# Designing a minibinder for ribosomal protein uS5

The target, bacterial small ribosomal subunit protein uS5: MAEEKLKEKVLMVRRVAKVVEGGKRLHFNALVAVGDGNSMVGIGYAKANELIDAVRKAINKAKKNMFTVKFQRKQRTIPHEVEIEYKSCKLVMKPAAPGTGIIAETNLRSILELAGYHDVITKIIGSTNPILVAKVAVMALNSLETPEEVAKRRGISISKMFGISTTEK

The starting binder, 85 residues long: EEEEFDPEEFEKYDKEYQKMVKKFRKKGKPPTLFAFLKFMQKIGNAAVMDIFFEIFRENYGGNIFTSLKKLKKEEEEDEEEERRQ

Predicted complex (target, then binder):
């Protein structure tokens, strides 16, 4: 397996009391990020009666949810700016030069590090609820396109309609 | 809205947290994730639980890394230690 040495990071744990017949029962939630540190990251959220089990379940879900992220040509940053909003959480991410580091909220930083980014500038506007942060992060990373992908889509389309080259001076 | 910070519960579990840390310090090792999660499971107040999660993350790894194999190994070590005491 080329695989991989996957790294897992617990982003959040919470205790939840659930009222049932006969009293209260304790349930635990865990949010986990998994990544290879190179190009893939996944997020898992799970519940269980014991905290350890919630973490184990979340790790397994994160592994099943892994996806490939995109980079700017030979740099460990995102290819372009992106803005994503989900409920009360808005995430803005911008490419950054080598040496900048990841400037991000704690959980977002963990997700970006696990995905293999070294330099990204981000800002979260509104809620920093870890579940919402993880959701907008996944949405933002999935929306990224490489320059080659953009050029192929636009160039092919534009060429067919109008021709791209001009013979002007 | 849920739960206000409970200072008495914080003080109680701060003593337990320090005891856990000291036990691992005697071995020259940082606390394991399993030991920390076992400690966290005892806490009833959500605000106190959140504080200890942040304290642990800050002190022993802004990046809390684990794997299922490592977590299981830590669980086995903890259970073996309990039987000796």
């Amino acid at each position: 397996m080329a695989e991989e040495k996957l790294k897992e990071k617990v982003l959040m744990v919470r205790r939840v009391a659930k009222v049932v017949e006969g009293g209260k029962r304790l349930h635990f939630n865990a949010l986990v990020a998994v990544g290879d540190g190179n190009s893939m990251v996944g997020i898992g959220y799970a519940k269980a009666n014991e905290l350890i089990d919630a973490v184990r379940k979340a790790i397994n879900k994160a592994k099943k949810n892994m996806f490939t992220v995109k980079f700017q040509r030979k740099q460990r940053t995102i290819p372009h700016e992106v803005e994503i909003e989900y409920k009360s959480c808005k995430l803005v991410m911008k490419p950054a030069a080598p040496g900048t580091g990841i400037i991000a909220e704690t959980n977002l930083r963990s997700i970006l590090e696990l995905a293999g980014y070294h330099d990204v500038i981000t800002k979260i506007i509104g809620s920093t609820n870890p579940i919402l942060v993880a959701k907008v992060a996944v949405m933002a990373l999935n929306s990224l396109e490489t320059p080659e992908e953009v050029a192929k889509r636009r160039g092919i389309s534009i060429s067919k309609m109008f021709g791209i080259s001009t013979t002007e001076k | 809205e849920e739960e206000e910070f409970d200072p008495e519960e914080f003080e109680k579990y701060d003593k337990e947290y320090q005891k856990m840390v000291k036990k691992f310090r005697k071995k020259g090792k940082p606390p394991t994730l399993f030991a920390f999660l076992k400690f966290m499971q005892k806490i009833g107040n959500a605000a106190v639980m959140d504080i200890f999660f942040e304290i642990f993350r800050e002190n022993y790894g802004g990046n809390i890394f684990t794997s299922l194999k490592k977590l299981k190994k830590e669980e086995e070590e903890d259970e073996e230690e309990e039987r000796r005491q």

The target's site combines a strand running from K7 to R15, nearby F28 and E50, a helical face bearing L51, I52, V55, R56 and I59, and a patch including T106 and N107. All structures and outcomes here come from computation, with no assay behind them. Each variant is built on the best design so far and compared with it.

## Helix 2 and the loops

Does Q41N/G44K/L68S make the binder less sticky toward the target?

No, it is predicted to be about equally sticky, and is not kept. N41, like the longer glutamine, touches target F28 and hydrogen-bonds to the backbone of target L51. K44 retains glycine's backbone bond to target R15. S68 trades leucine's packing against target R56 and I59 for hydrogen bonds to target E8 and K63, which may compensate.

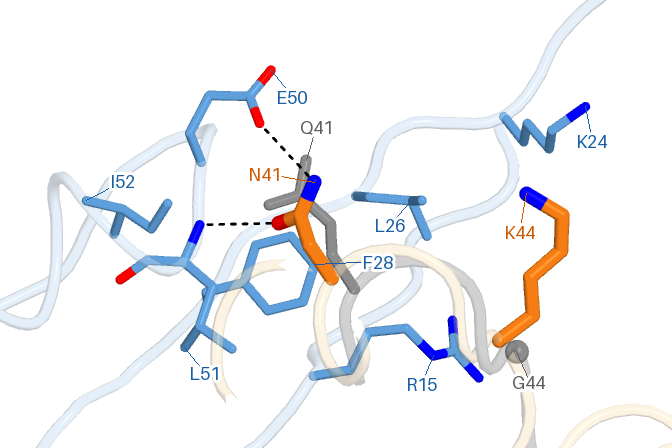
Q41N and G44K near target R15, F28, E50 and L51, with old side chains gray, new ones orange and target residues blue. Dashes in these pictures mark polar contacts in a single prediction; the text follows the consensus of the predictions, so the two can differ.

What does G62Q/S67K do to the strength of the complex?

It weakens the predicted complex, and the binder has no reliable placement. Loop residue G62 only grazed target K9, while the backbone of S67 bonded to target E8. Larger side chains may disturb this loop's shape.

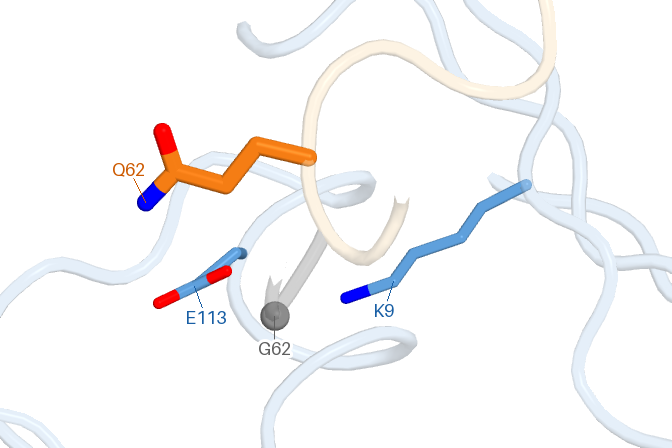
G62Q near target K9 and E113, overlaid on the earlier pose.

Does N45D/S67K/K72W give the target a stronger partner?

No, a weaker one is predicted, with an uncertain pose. Binder N45 and K72 had only glancing contact with target R15 and R56, respectively. Suspicion falls on the recurring S67K, though it is not tested alone.

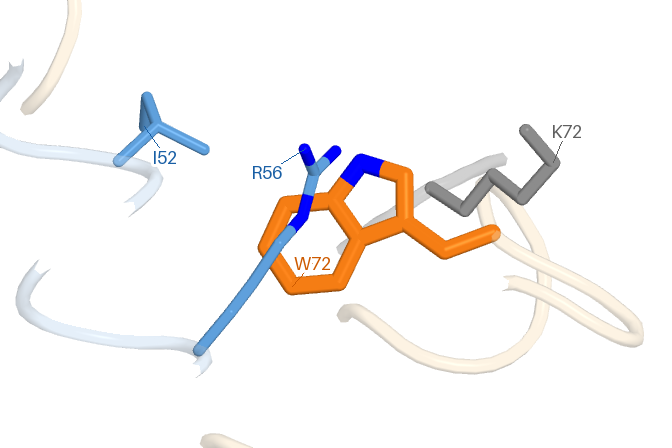
K72W near target I52 and R56, overlaid on the earlier pose.

Would F34M/T66Y/S67K hurt the binder's grip?

Yes, the modelled grip weakens and the pose is unclear. F34 on helix 2 rested against target I52, and T66 paired backbone to backbone with target E8. Flexible methionine might cover I52 less well, but S67K is again a possible cause.

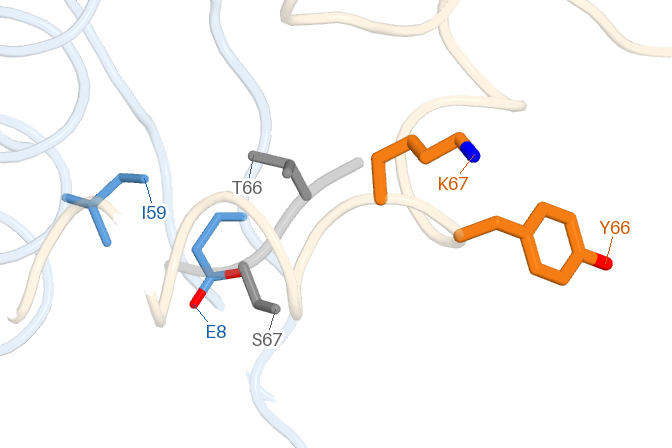
T66Y and S67K near target E8 and I59, overlaid on the earlier pose.

## The hydrophobic faces of helices 2 and 3

Is the binder less sticky with L37N/F53Y?

Yes, by prediction, and it finds no dependable pose. Binder L37 lay against target L51, I52 and V55, and F53 covered the target strand from V10 to V13. Both replacements add polar groups, which are probably costly to bury here.

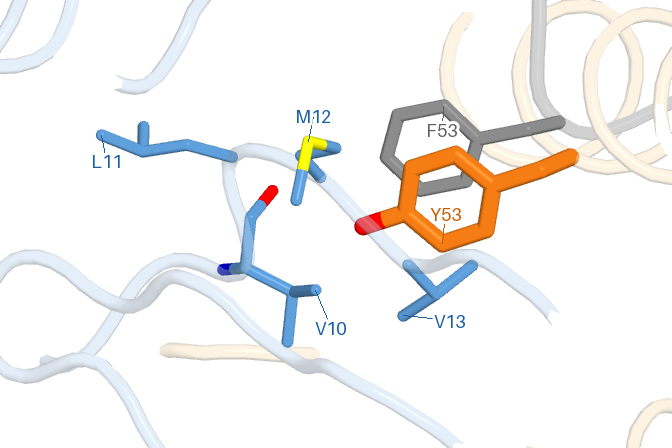
F53Y beside target V10 to V13, overlaid on the earlier pose.

How does L37K/D50N/S67D affect the complex?

The computed complex is weaker, its geometry unresolved. Lysine puts a charge where leucine met hydrophobic target residues, and asparagine removes the charge behind binder D50's salt bridge to target R14. Aspartate at 67 could also repel target E8. Any of these might contribute.

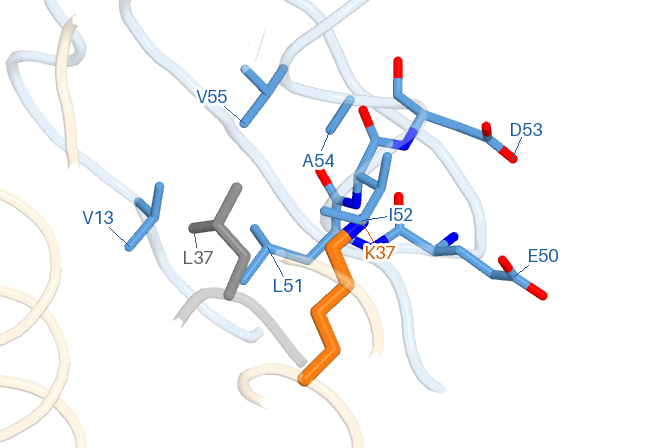
L37K near target L51, I52 and V55, overlaid on the earlier pose.

## The loop beside the target's strand

Does D14L/I64L offer the target a stronger partner?

Yes, a far stronger one in the prediction, and it becomes the best design so far. Binder I64 only brushed target E8, K9 and V10. L64 nestles against K9 and pairs its backbone with V10, although binder R57 loses its bond to the backbone of target L11. Leucine, which branches farther from the backbone, may let the loop settle closer. Binder position 14 in helix 1 makes no steady contact either way, but could help indirectly.

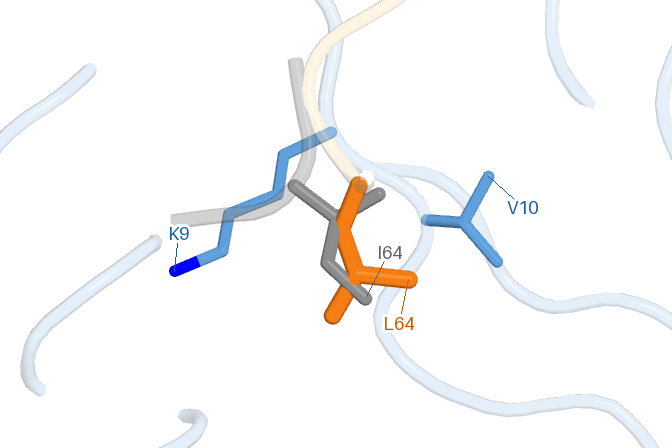
I64L beside target K9 and V10.

Would N59E/T66I/E74Q loosen the grip?

Yes, the predicted loss is large. I66 keeps threonine's backbone pairing with target E8, and binder positions 59 and 74 have no lasting target contact before or after. Binder E3 loses its salt bridge to target R15, but the contacts hardly explain such a drop.

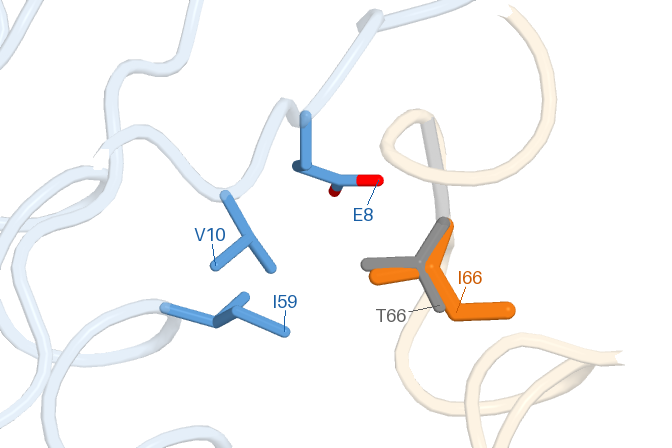
T66I near target E8, V10 and I59.

## The binder's tip and helices

Does E3L/L37Y reduce stickiness?

Yes, predicted stickiness falls sharply, and the pose cannot be trusted. Leucine cannot form binder E3's salt bridge to target R15. Tyrosine at 37 may be too bulky or polar for leucine's place against target L51 and V55.

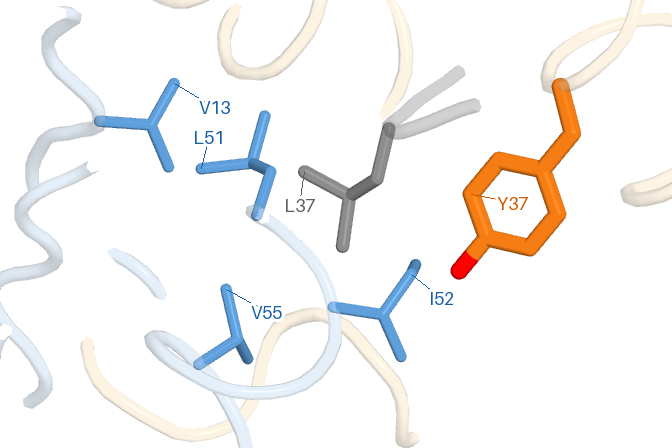
L37Y near target L51, I52 and V55, overlaid on the earlier pose.

What happens to the complex with K38S/M49F/E75Y?

It is predicted to weaken greatly. F49 on helix 3 keeps methionine's contacts with target V13, R14, R15 and F28 and adds L51, yet a rigid ring may fit less comfortably. Y75 on helix 4 forfeits the salt bridge to target R56, and binder position 38 has no steady contact either way. Extra contact does not guarantee improvement.

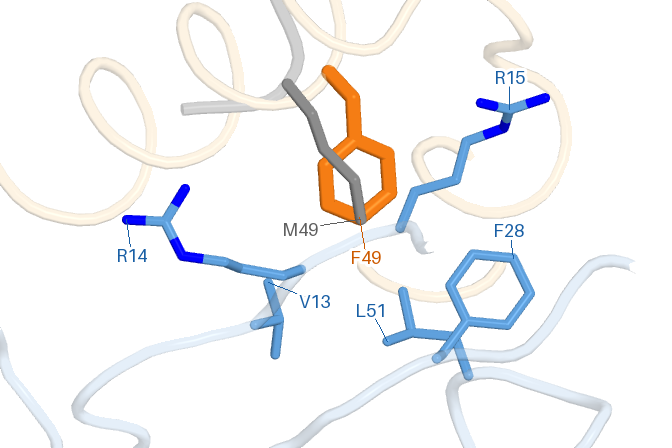
M49F among target V13, R14, R15, F28 and L51.

Does the target gain a stronger partner from E58R/E75Q?

No, the prediction is for an equivalent one, so neither mutation is kept. Q75 replaces the salt bridge to target R56 with a hydrogen bond, suggesting that a neutral polar partner can suffice. Binder position 58 makes no regular contact with either charge.

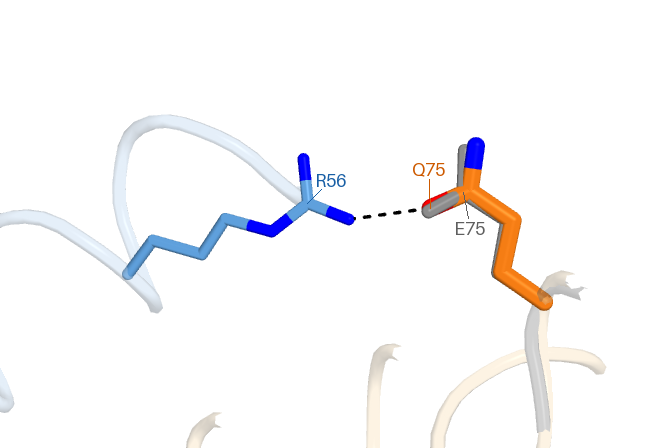
E75Q beside target R56.

## Around binder position 65

Would G62E/N63Q/F65Y hurt the grip?

No, the predicted grip improves, making this the best design so far. Binder F65 lay against target K9, and Y65 also reaches K7. Aromatic rings suit the hydrocarbon stems of lysines. Binder positions 62 and 63 form no steady contacts. Elsewhere, binder I43 gains a backbone bond to target R15 and M49 reaches target L51, while E3 loses its salt bridge. No single mutation can take the credit.

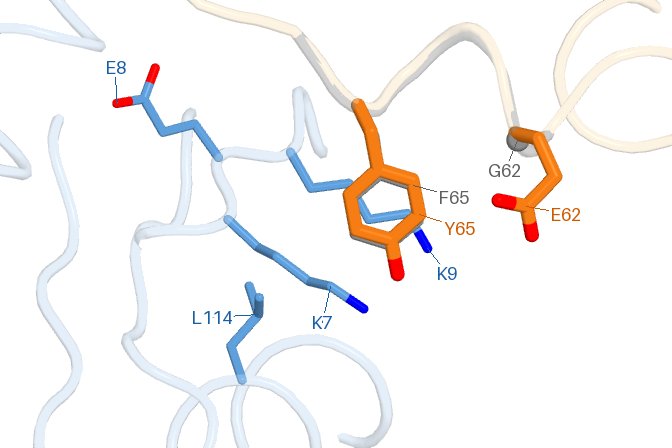
F65Y and G62E near target K7, E8, K9 and L114.

Is the D50E/Y65F variant less sticky?

No, it is about as sticky in the model, and is set aside. The binder's E50 preserves the salt bridge to target R14, and F65 still touches target K7 and K9. The tyrosine hydroxyl therefore seems dispensable.

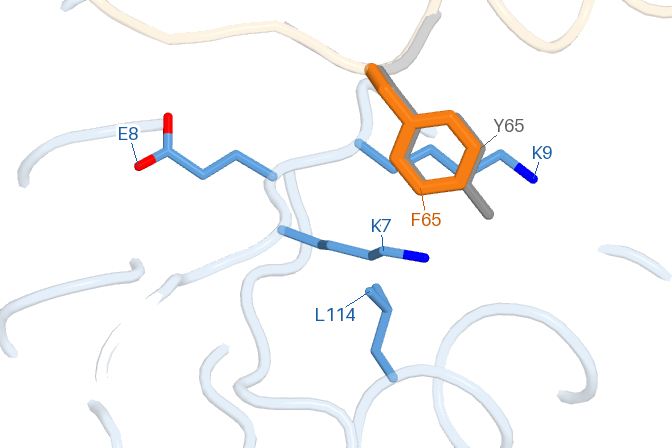
Y65F near target K7, K9 and L114.

## The helices and the loop after helix 2

What does M40Y/R57E/L71H do to the complex?

It greatly weakens the modelled complex and leaves the pose in doubt. R57 on helix 3 leaned on target T106 and hydrogen-bonded to N107, and glutamate is shorter and oppositely charged. Binder M40 skimmed target V13 and L51, and L71 skimmed target V55 and I59. These hydrophobic surfaces may also disfavor more polar rings.

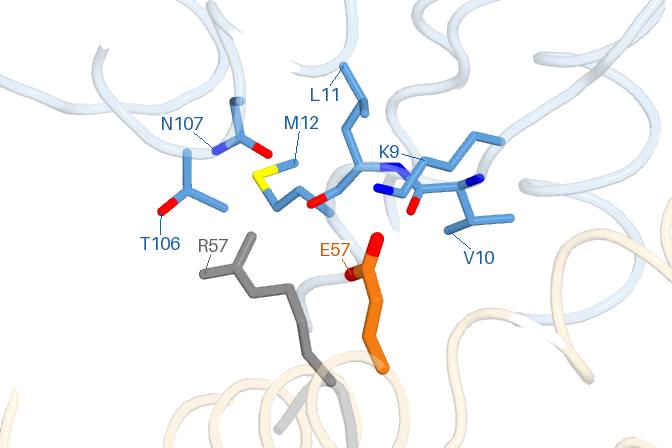
R57E near target L11, T106 and N107, overlaid on the earlier pose.

Does F34Y/Q41D/L71V make a stronger partner?

No, a much weaker one is predicted. Y34 maintains contact with target I52, which V71 now touches too. D41 still bonds to the backbone of target L51, but loses glutamine's contact with target E50 and its backbone bond to R15. Since the similarly sized asparagine was tolerated in an earlier combination, repulsion from target E50 is a plausible cause.

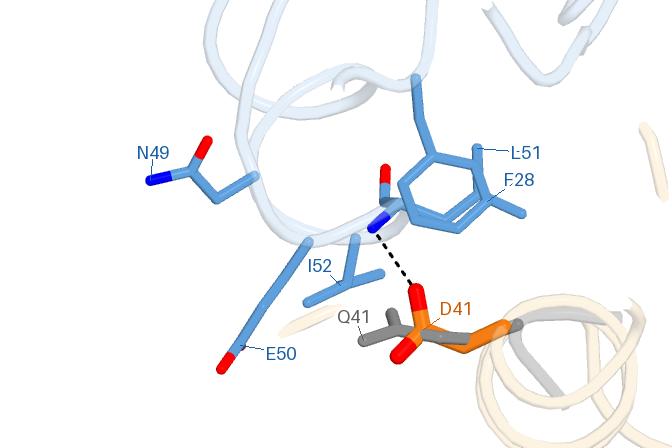
Q41D near target F28, E50 and L51.

Would L37E/F53E/L68V harm the grip?

Yes, severely in the prediction, with no credible pose. Glutamates replace the binder's hydrophobic contacts with target L51 and V55 and with the V10 to V13 strand, probably burying unpaired charges. Valine at 68 also has less reach toward target R56 and I59.

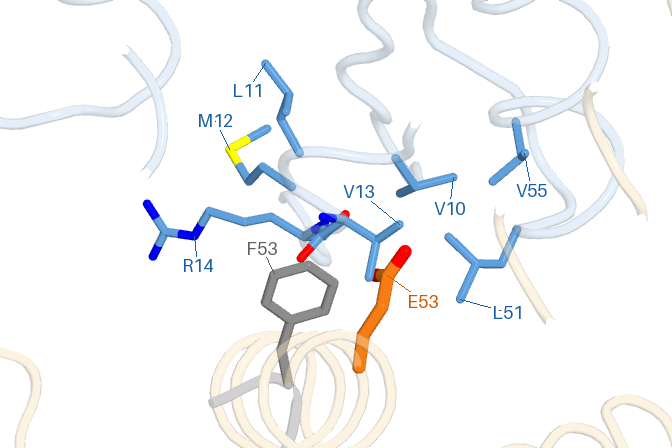
F53E near target V10 to R14, overlaid on the earlier pose.

Does L33I/Q41K leave the binder less sticky?

Yes, much less by prediction, and the binder shifts. I33 loses leucine's faint contact with target V10, and K41 keeps none of glutamine's contacts. Binder I43, M49 and D50 let go of target R15, V13 and R14, respectively, although E3 regains its salt bridge. Position 41 may accommodate either charge poorly.

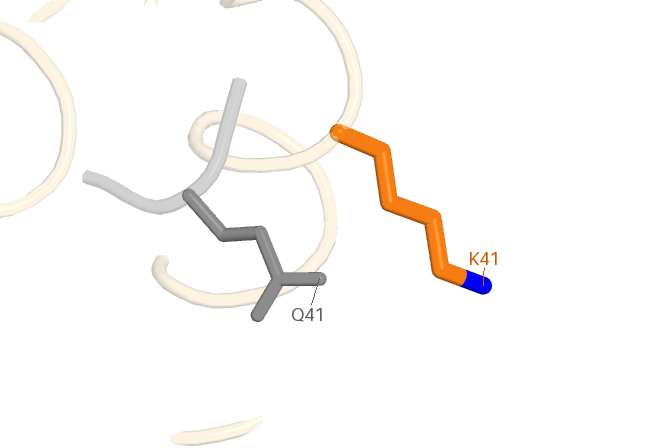
Q41K with the old binder overlaid on the new pose, and no target residue close enough to draw.

How does E11K/I43V/I55K change the strength of the complex?

It strengthens the predicted complex, and the mutations are kept. Binder positions 11 and 55 have no steady target contact before or after, and V43 merely grazes target R15, where I43 made a backbone bond. The contacts do not explain this gain.

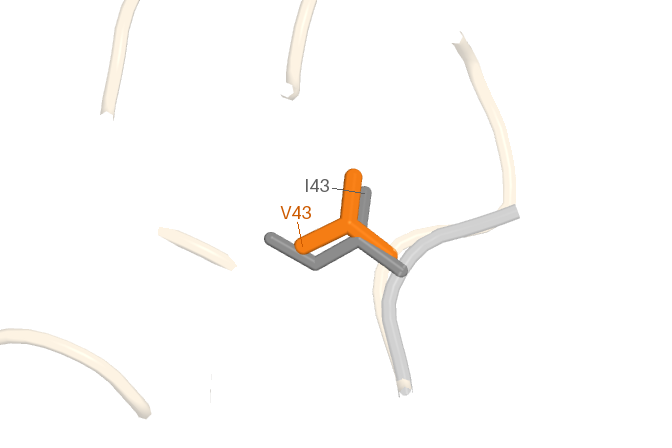
I43V, with no target residue close enough to draw.

## What the target asks of a binder

The best design overall carries D14L/I64L, G62E/N63Q/F65Y and E11K/I43V/I55K. It is predicted to bind far better than the start, with a confidently modelled interface.

Its sequence: EEEEFDPEEFKKYLKEYQKMVKKFRKKGKPPTLFAFLKFMQKVGNAAVMDIFFEKFRENYGEQLYTSLKKLKKEEEEDEEEERRQ

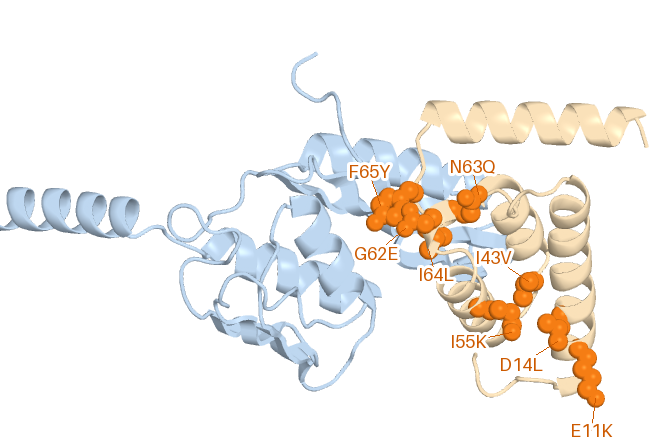
The final complex, with the target pale blue, the binder pale orange and side chains changed from the start as orange spheres.

The predictions favor a hydrophobic center: binder F34 and L37 against the target's L51, I52 and V55, with M49 and F53 over its strand. Along that strand, they favor leucine at binder position 64, an aromatic ring at 65, and backbone pairing from 64 and 66 to target V10 and E8.

Around this center, the favored binder has a neutral amide at 41, an acid at 50 for target R14, arginine at 57 for target T106 and N107, and glutamate or glutamine at 75 for target R56.

Predicted binding falls in variants with polar or charged replacements at binder positions 37 and 53, or a charge at 41 or 67. These are best avoided, though each was tested only alongside other mutations.